The target is a MaoC-like domain-containing protein, and the binder is a nanobody. The site lies mainly near the target's N-terminus, where a short helix leads into an exposed strand. All structures and binding effects described here are computed, and none is measured.

Target sequence: MTLTFEDFPQGPFGSFGPRHVSRDEIVAFASEFDPQPMHLDEQAARQSMLRGLSGSGWHLCSLMMRMMFDGFIGRTASLGSPGVNEVKWLSPLRPGDELMLDVEVLEARASRSRPSTGIVTFQCSVRNQAGERLCEMVSPIIVERRETSGQVG

Starting binder: EVQLVESGGGLVQPGGSLRLSCAASGVTSSDYVMGWFRQAPGKGREFVATHSRFAGRDRTNYADSVKGRFTISRDNAGNSVYLQMNSLRAEDTAVYYCLFKPRLGEGGGPLTPYWGQGTQVTVSS

Computed backbone of the complex, before any changes:
Amino acid sequence: MTLTFEDFPQGPFGSFGPRHVSRDEIVAFASEFDPQPMHLDEQAARQSMLRGLSGSGWHLCSLMMRMMFDGFIGRTASLGSPGVNEVKWLSPLRPGDELMLDVEVLEARASRSRPSTGIVTFQCSVRNQAGERLCEMVSPIIVERRETSGQVG
Amino acid sequence: EVQLVESGGGLVQPGGSLRLSCAASGVTSSDYVMGWFRQAPGKGREFVATHSRFAGRDRTNYADSVKGRFTISRDNAGNSVYLQMNSLRAEDTAVYYCLFKPRLGEGGGPLTPYWGQGTQVTVSS
Repeated sequence: MTLTFEDFPQGPFGSFGPRHVSRDEIVAFASEFDPQPMHLDEQAARQSMLRGLSGSGWHLCSLMMRMMFDGFIGRTASLGSPGVNEVKWLSPLRPGDELMLDVEVLEARASRSRPSTGIVTFQCSVRNQAGERLCEMVSPIIVERRETSGQVG
Repeated sequence: EVQLVESGGGLVQPGGSLRLSCAASGVTSSDYVMGWFRQAPGKGREFVATHSRFAGRDRTNYADSVKGRFTISRDNAGNSVYLQMNSLRAEDTAVYYCLFKPRLGEGGGPLTPYWGQGTQVTVSS
């Protein structure tokens, strides 16, 4: 039921989604958190380097976190994260995109300082309906280990 | 349904060798992780070795405590994985559990690995 450290061996993990992204939600996020004209206004966006309305890169990170939560983090004995190792914005988020999140476990190691936990480092890559990668994020998460008396399964 | 059958455990003296086998049946995924964890009395399960397959490519990974002594390998045609354990030490005494974890696709599936029943490895003089 609850996922623990032992459930995340290094290697392929899975894909999660789909997540539809509307124009309205792009504008709403940007209005509050990243009100650059290319995220708010069609005319300004067409004249920008991105050549059309696009979502904030930080909106992409938020969508990825929600897709992780819905896919597996919400069922994981997570103790939080010490941070994000890397974010790369590769292609723009566009109104109407249908997102899929691909997740791989890059590393899973028991904690030396807290033996009841481990650190699982995920590589997350969100792609649109055309298979184009939009954002890639490498995120360590601290996860409880299963107690010695428990069984996996 | 996936089923895992381990074999190859036993009693061996320090410095000796054993070869563990794990055969998986009911596998439908082309991308997955197979390998071993072990559990000594009074301890949690600890990672030993994995062999993962993703997009036709194979990778291996080992716990620091077994690097250079243990080798994981796969049957090219089948869903079997082997653990060659050399230079065994008393600290290697444990129940060794095979695992299989398929990559999840659009249709979902279990988020937890499939586990075997375990095979006892005892290293004692």

Numbering runs sequentially along each chain, without an antibody scheme. Mutations are always in the binder. Each variant is made from and compared with the reference, the best design so far, which is initially the starting binder.

## Variant 1

Phenylalanine goes in place of Val33 and methionine in place of Leu99. Both original residues rest on target Pro9, and Val33 also meets target Gly11 and Pro12. Predicted affinity following these mutations turns out much lower. No reliable pose emerges; the space around target Pro9 may be too tight for the new side chains.

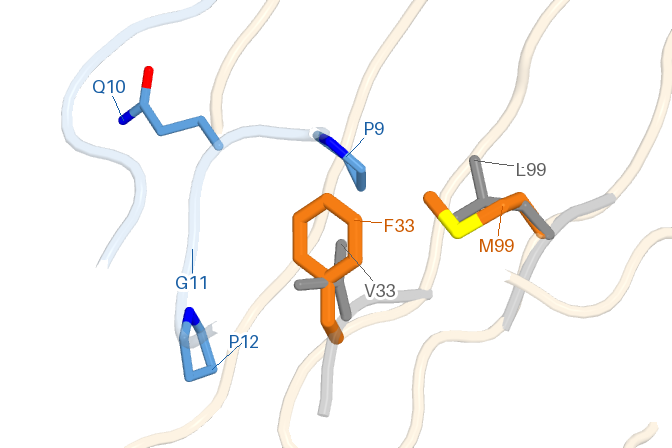
Phenylalanine in place of Val33 and methionine in place of Leu99, overlaid on the reference pose, with old side chains gray, new ones orange and target Pro9 to Pro12 blue. Here and below, any dashes link polar atoms that lie close in one sampled model; a bond that most other predictions lack is treated as absent in the text.

## Variant 2

This variant has arginine in place of Thr50, which grazes target Pro9 and Gln10, and tyrosine in place of Phe54, which lies against target Pro12. What the pair does is sharply reduce predicted binding. With no dependable model of the complex, crowding by the long arginine is only a guess.

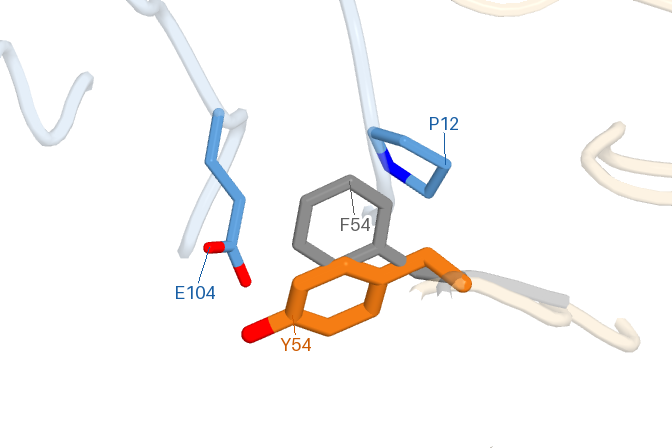
Tyrosine in place of Phe54, overlaid on the reference pose near target Pro12 and Glu104.

## Variant 3

In CDR3, isoleucine goes in place of Leu104 and proline in place of Thr112. Leu104 makes backbone hydrogen bonds with target Phe13 and Ser15 and touches target Phe16; Thr112 meets target Asp7. Computationally, this binder compares very unfavorably with the reference. Its placement is uncertain. Both new residues restrict the backbone and could hinder the loop's pairing with the target strand.

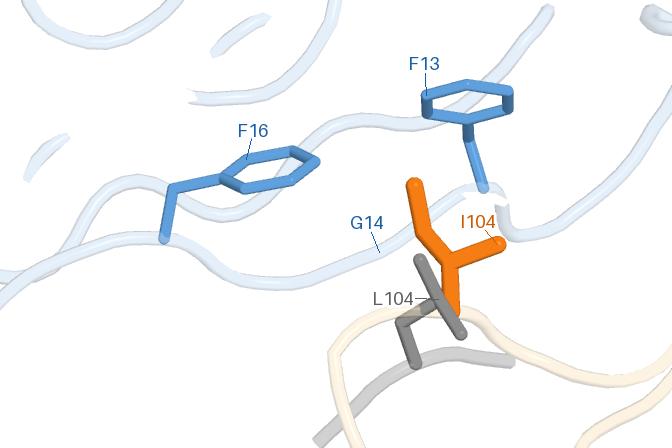
Isoleucine in place of Leu104, beside target Phe13, Gly14 and Phe16.

## Variant 4

Threonine goes in place of Ser52, which brushes target Gln10 to Pro12, and leucine in place of Gly105, which skims target Ser15. With this variant, binding is expected to fall far below the reference. No convincing pose is found, and the faint original contacts do not explain the loss.

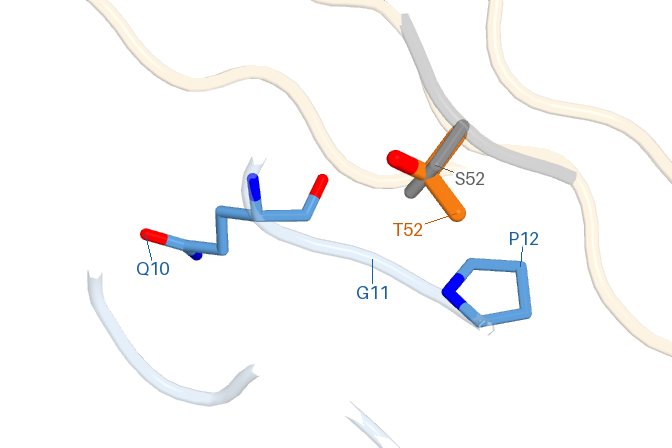
Threonine in place of Ser52, overlaid on the reference pose by target Gln10, Gly11 and Pro12.

## Variant 5

Alanine goes in place of Val33, which sits on target Pro9, Gly11 and Pro12, and isoleucine in place of Asp58, which has no lasting target contact. These mutations are expected to lower affinity greatly. The complex cannot be modelled with confidence; alanine may leave a gap against the prolines.

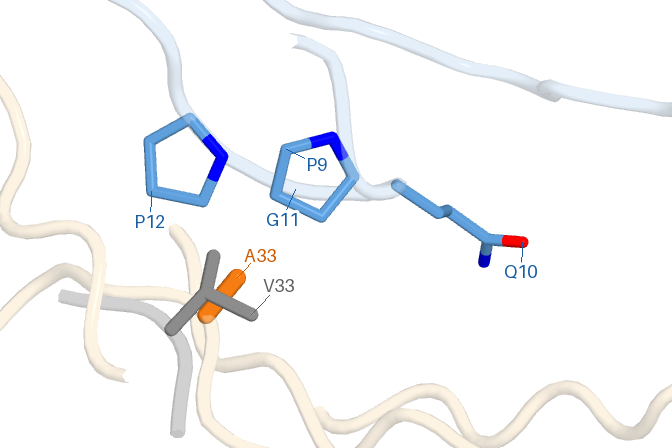
Alanine in place of Val33, facing target Pro9 to Pro12.

## Variant 6

Lysine goes in place of Arg53, which just reaches target Pro12, and threonine in place of Leu111, which nestles among target Leu3, Phe13, Phe16, Phe72 and Arg75. Computed affinity turns out far lower. There is no trustworthy pose, but a short polar side chain probably fills this largely hydrophobic patch poorly.

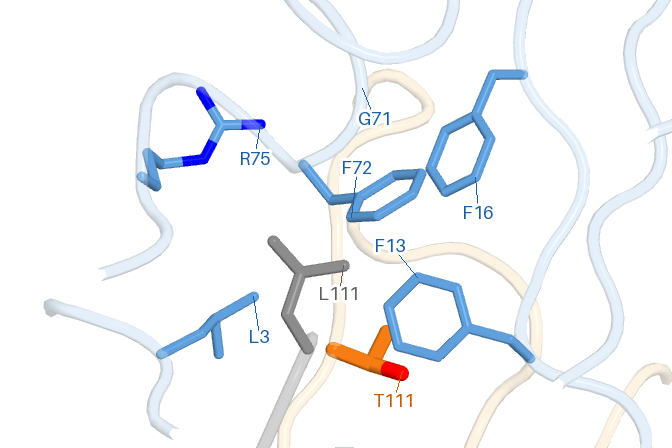
Threonine in place of Leu111, among target Leu3, Phe13, Phe16, Phe72 and Arg75.

## Variant 7

This variant carries leucine in place of Val33, which touches target Pro9, Gly11 and Pro12, and lysine in place of Arg59, which grazes target Glu104. The effect, basically, is a steep drop in predicted binding. No settled pose results. Larger and smaller residues at position 33 have now all fared badly, suggesting a close fit, although each came with another mutation.

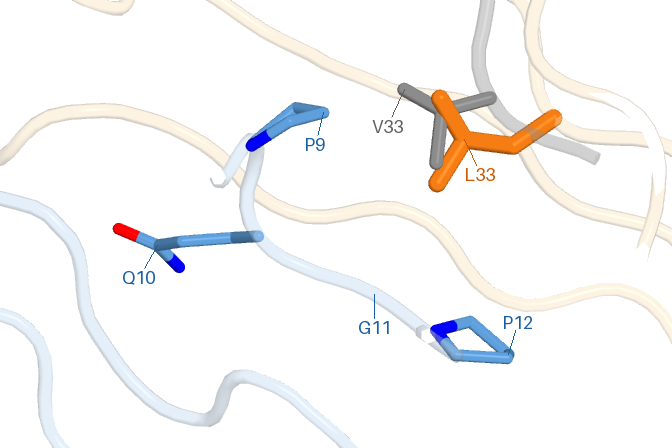
Leucine in place of Val33, against target Pro9 to Pro12.

## Variant 8

In CDR2, alanine goes in place of Ser52, which lightly touches target Gln10 to Pro12, and arginine in place of Phe54, which rests on target Pro12. Computationally, this binder compares favorably with the reference and takes over that role, carrying both mutations forward.

Ala52 keeps the light contacts, while Arg54 stays on the proline and adds a salt bridge to target Glu104. Elsewhere, binder Asp31 reaches target Pro12 and binder Glu106 pairs with target Arg127, while binder Thr112 leaves target Asp7. The added charge pairing may help, but neither mutation is tested alone.

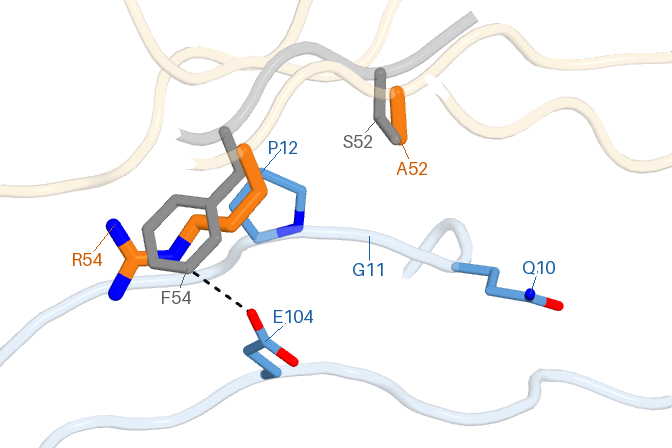
Arginine in place of Phe54 and alanine in place of Ser52, with target Gln10 to Pro12 and Glu104.

## Variant 9

Phenylalanine goes in place of Arg54, which contacts target Pro12 and Glu104, and glycine in place of Glu106, which touches target Met100 and pairs with target Arg127. Binding is expected to decrease greatly relative to the reference. The pose is unresolved. Neither new residue can form a salt bridge, and glycine may also loosen CDR3.

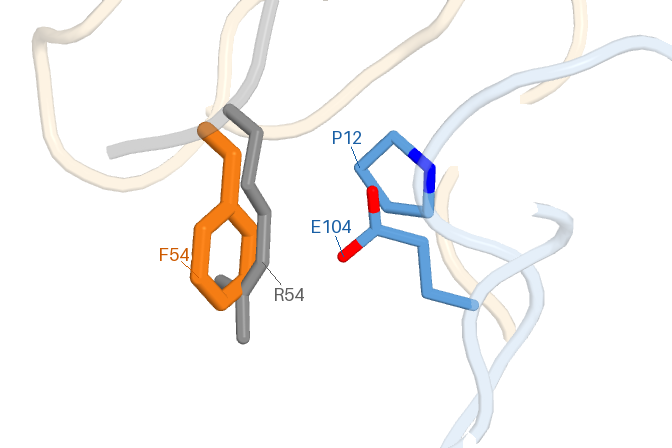
Phenylalanine in place of Arg54, near target Pro12 and Glu104.

## Variant 10

Tyrosine goes in place of Arg103 and phenylalanine in place of Gly105. Arg103 lies along target Pro12 to Gly14, hydrogen-bonds to target Ser15 and forms a salt bridge with target Asp102; Gly105 only brushes that serine. These mutations are expected to raise affinity, and the variant becomes the reference.

Tyr103 covers target Pro12 to Ser15 and hydrogen-bonds to the backbone of target Gly14 and Ser15, whereas Phe105 hardly engages. The binder framework gains contacts with target Pro9, Gln10 and Arg145, although binder Arg54 loses its salt bridge. A flat ring plausibly suits the strand where glycine leaves it open, but the credit cannot be divided between the mutations.

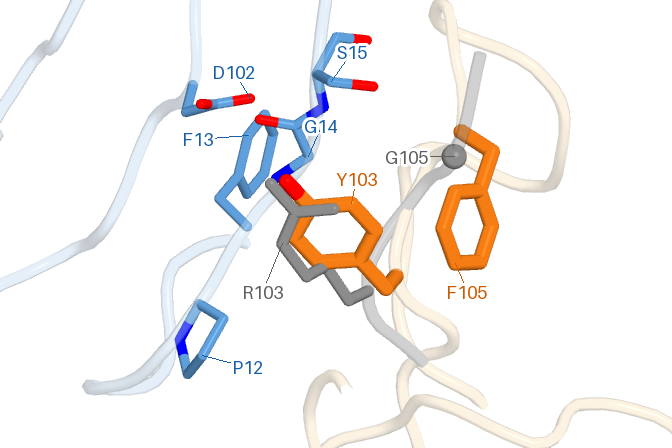
Tyrosine in place of Arg103 and phenylalanine in place of Gly105, with target Pro12 to Ser15 and Asp102.

## Variant 11

Serine goes in place of Tyr32, which has no persistent target contact, and leucine in place of Tyr103, which spans target Pro12 to Ser15. Predicted affinity turns out much lower. Ser32 also makes no steady contact. Leu103 still lies on the strand and pairs with the backbone of target Ser15, but the binder shifts, losing framework contacts with target Glu6, Pro9 and Arg145. The ring at 103 may help set the binder's orientation.

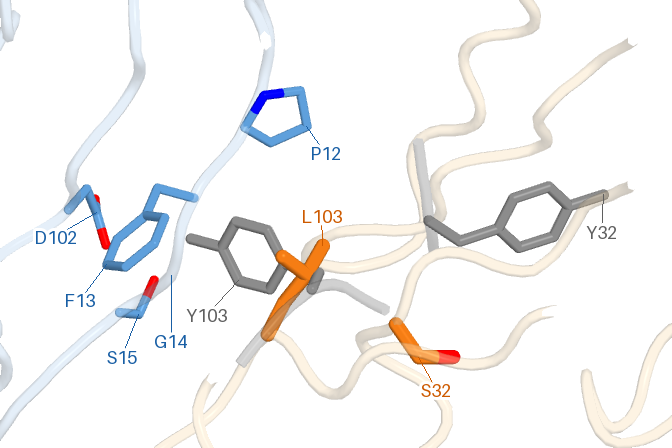
Leucine in place of Tyr103 and serine in place of Tyr32, with target Pro12 to Ser15 and Asp102.

## Variant 12

Alanine goes in place of Tyr103, on target Pro12 to Ser15, and glutamine in place of Gly107, whose backbone bonds to that of target Ser15. What this does is cut modelled binding severely. Ala103 reaches only target Pro12, Gln107 disengages, and the same framework contacts disappear. Reduced coverage of the strand is a likely cause.

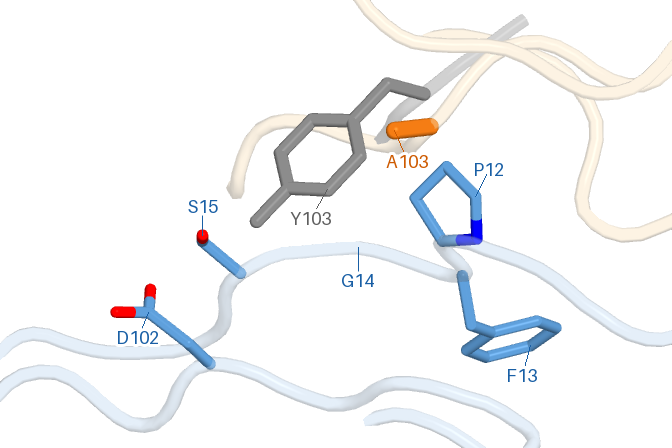
Alanine in place of Tyr103, beside target Pro12 to Ser15 and Asp102.

## Variant 13

Leucine goes in place of Phe105, which skims target Ser15, and isoleucine in place of Leu111, which now leans on target Leu3 and Arg75. Computationally, this binder fares far worse than the reference. Leu105 remains peripheral, Ile111 keeps only target Leu3, and binder Glu106 loses target Met100. Isoleucine's earlier branching may fit poorly, so shape could matter here as well as hydrophobicity.

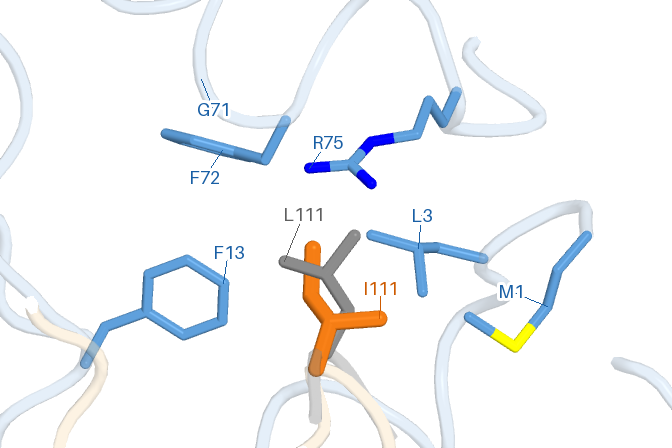
Isoleucine in place of Leu111, among target Leu3, Phe13, Phe72 and Arg75.

## Variant 14

This variant has lysine in place of Thr112 and leucine in place of Pro113; both original residues sit against target Asp7. Binding is expected to drop well below the reference. No credible pose appears, despite a positive charge introduced near the aspartate. Losing proline's rigidity may unsettle the end of CDR3.

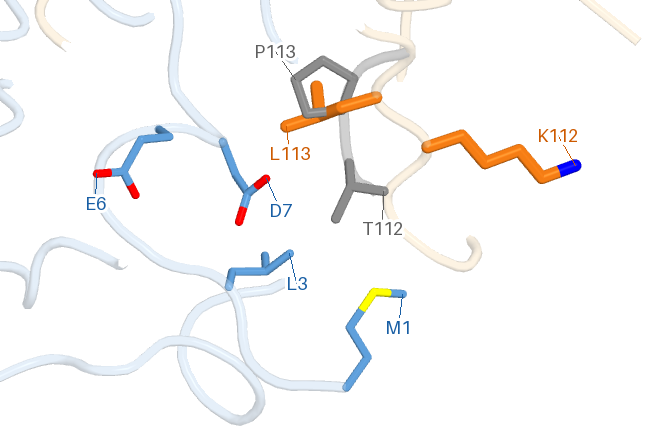
Leucine in place of Pro113 and lysine in place of Thr112, overlaid on the reference pose near target Met1, Leu3, Glu6 and Asp7.

## Variant 15

Tryptophan goes in place of Thr50, now hydrogen-bonded to the backbone of target Gln10, and isoleucine in place of Glu106, which bonds through its backbone to target Ser15 and touches target Met100. The mutations are expected to lower affinity substantially. Trp50 lies on target Gly11 and Pro12, Ile106 loses steady contact, and the pose shifts, breaking framework bonds to target Arg145. The bulky indole may displace the binder.

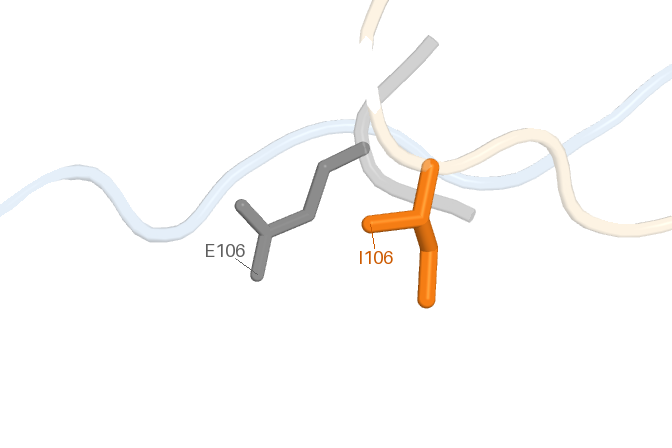
Isoleucine in place of Glu106, with the reference binder overlaid on the new pose and no target residue near enough to draw.

## Variant 16

Leucine goes in place of Tyr103, which covers target Pro12 to Ser15, and asparagine in place of Thr112, which touches target Asp7. Computed affinity turns out far lower. Leu103 meets target Pro12, Phe13 and Ser15 but not Gly14, and Asn112 moves to target Met1. The binder shifts and sheds framework contacts, as in variant 11, which points to the shared mutation without isolating it.

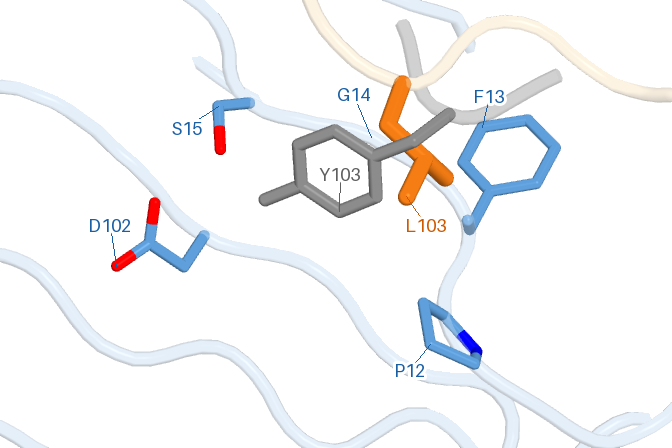
Leucine in place of Tyr103, along target Pro12 to Ser15 and near Asp102.

## Variant 17

Aspartate goes in place of Glu106 and isoleucine in place of Gly107. Both original residues make backbone hydrogen bonds with target Ser15, and Glu106 also touches target Met100. The pair's effect is to weaken predicted binding greatly. Asp106 only grazes the serine, and Ile107 rests on target Phe16 instead. Keeping the charge and adding a hydrophobic contact apparently cannot make up for the lost backbone bonds.

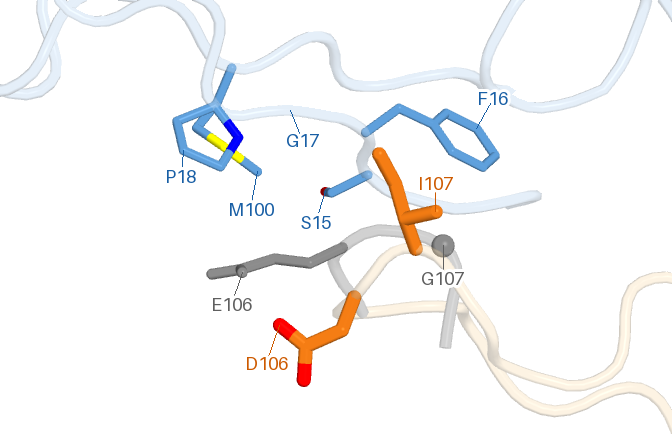
Aspartate in place of Glu106 and isoleucine in place of Gly107, with target Ser15 to Pro18 and Met100.

## What the predictions favor

The best design is variant 10, predicted to bind far better than the starting binder. It carries alanine in place of Ser52, arginine in place of Phe54, tyrosine in place of Arg103 and phenylalanine in place of Gly105.

Final binder: EVQLVESGGGLVQPGGSLRLSCAASGVTSSDYVMGWFRQAPGKGREFVATHARRAGRDRTNYADSVKGRFTISRDNAGNSVYLQMNSLRAEDTAVYYCLFKPYLFEGGGPLTPYWGQGTQVTVSS

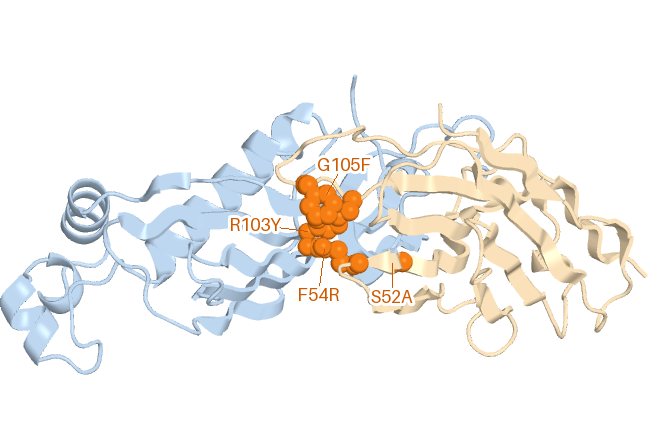
The final complex, with the target pale blue, the binder pale orange and side chains that differ from the start as orange spheres.

Because mutations come in pairs, preferences at single positions are inferences. The predictions favor a CDR3 that follows the target strand from Pro12 to Ser15, with tyrosine at binder position 103 and backbone hydrogen bonds from binder Leu104, Glu106 and Gly107. Phenylalanine is accommodated at 105 despite little contact. They also favor leucine at 111 against target Leu3 and Arg75, and compact threonine and proline at 112 and 113 beside target Asp7.

Facing target Pro9 to Pro12, the favored binder side chains are mostly modest in size: Val33, Thr50, Ala52 and Leu99. Binder Arg54 also fits here, although its salt bridge appears dispensable. The framework contributes too, with binder Phe37 and Phe47 against target Pro9 and the backbone at 44 and 45 bonded to target Arg145. The predictions argue against resizing position 33, crowding 50, putting an aliphatic residue at 103, placing beta-branched residues at 104, 106, 107 or 111, or trading backbone pairing for a new side-chain contact.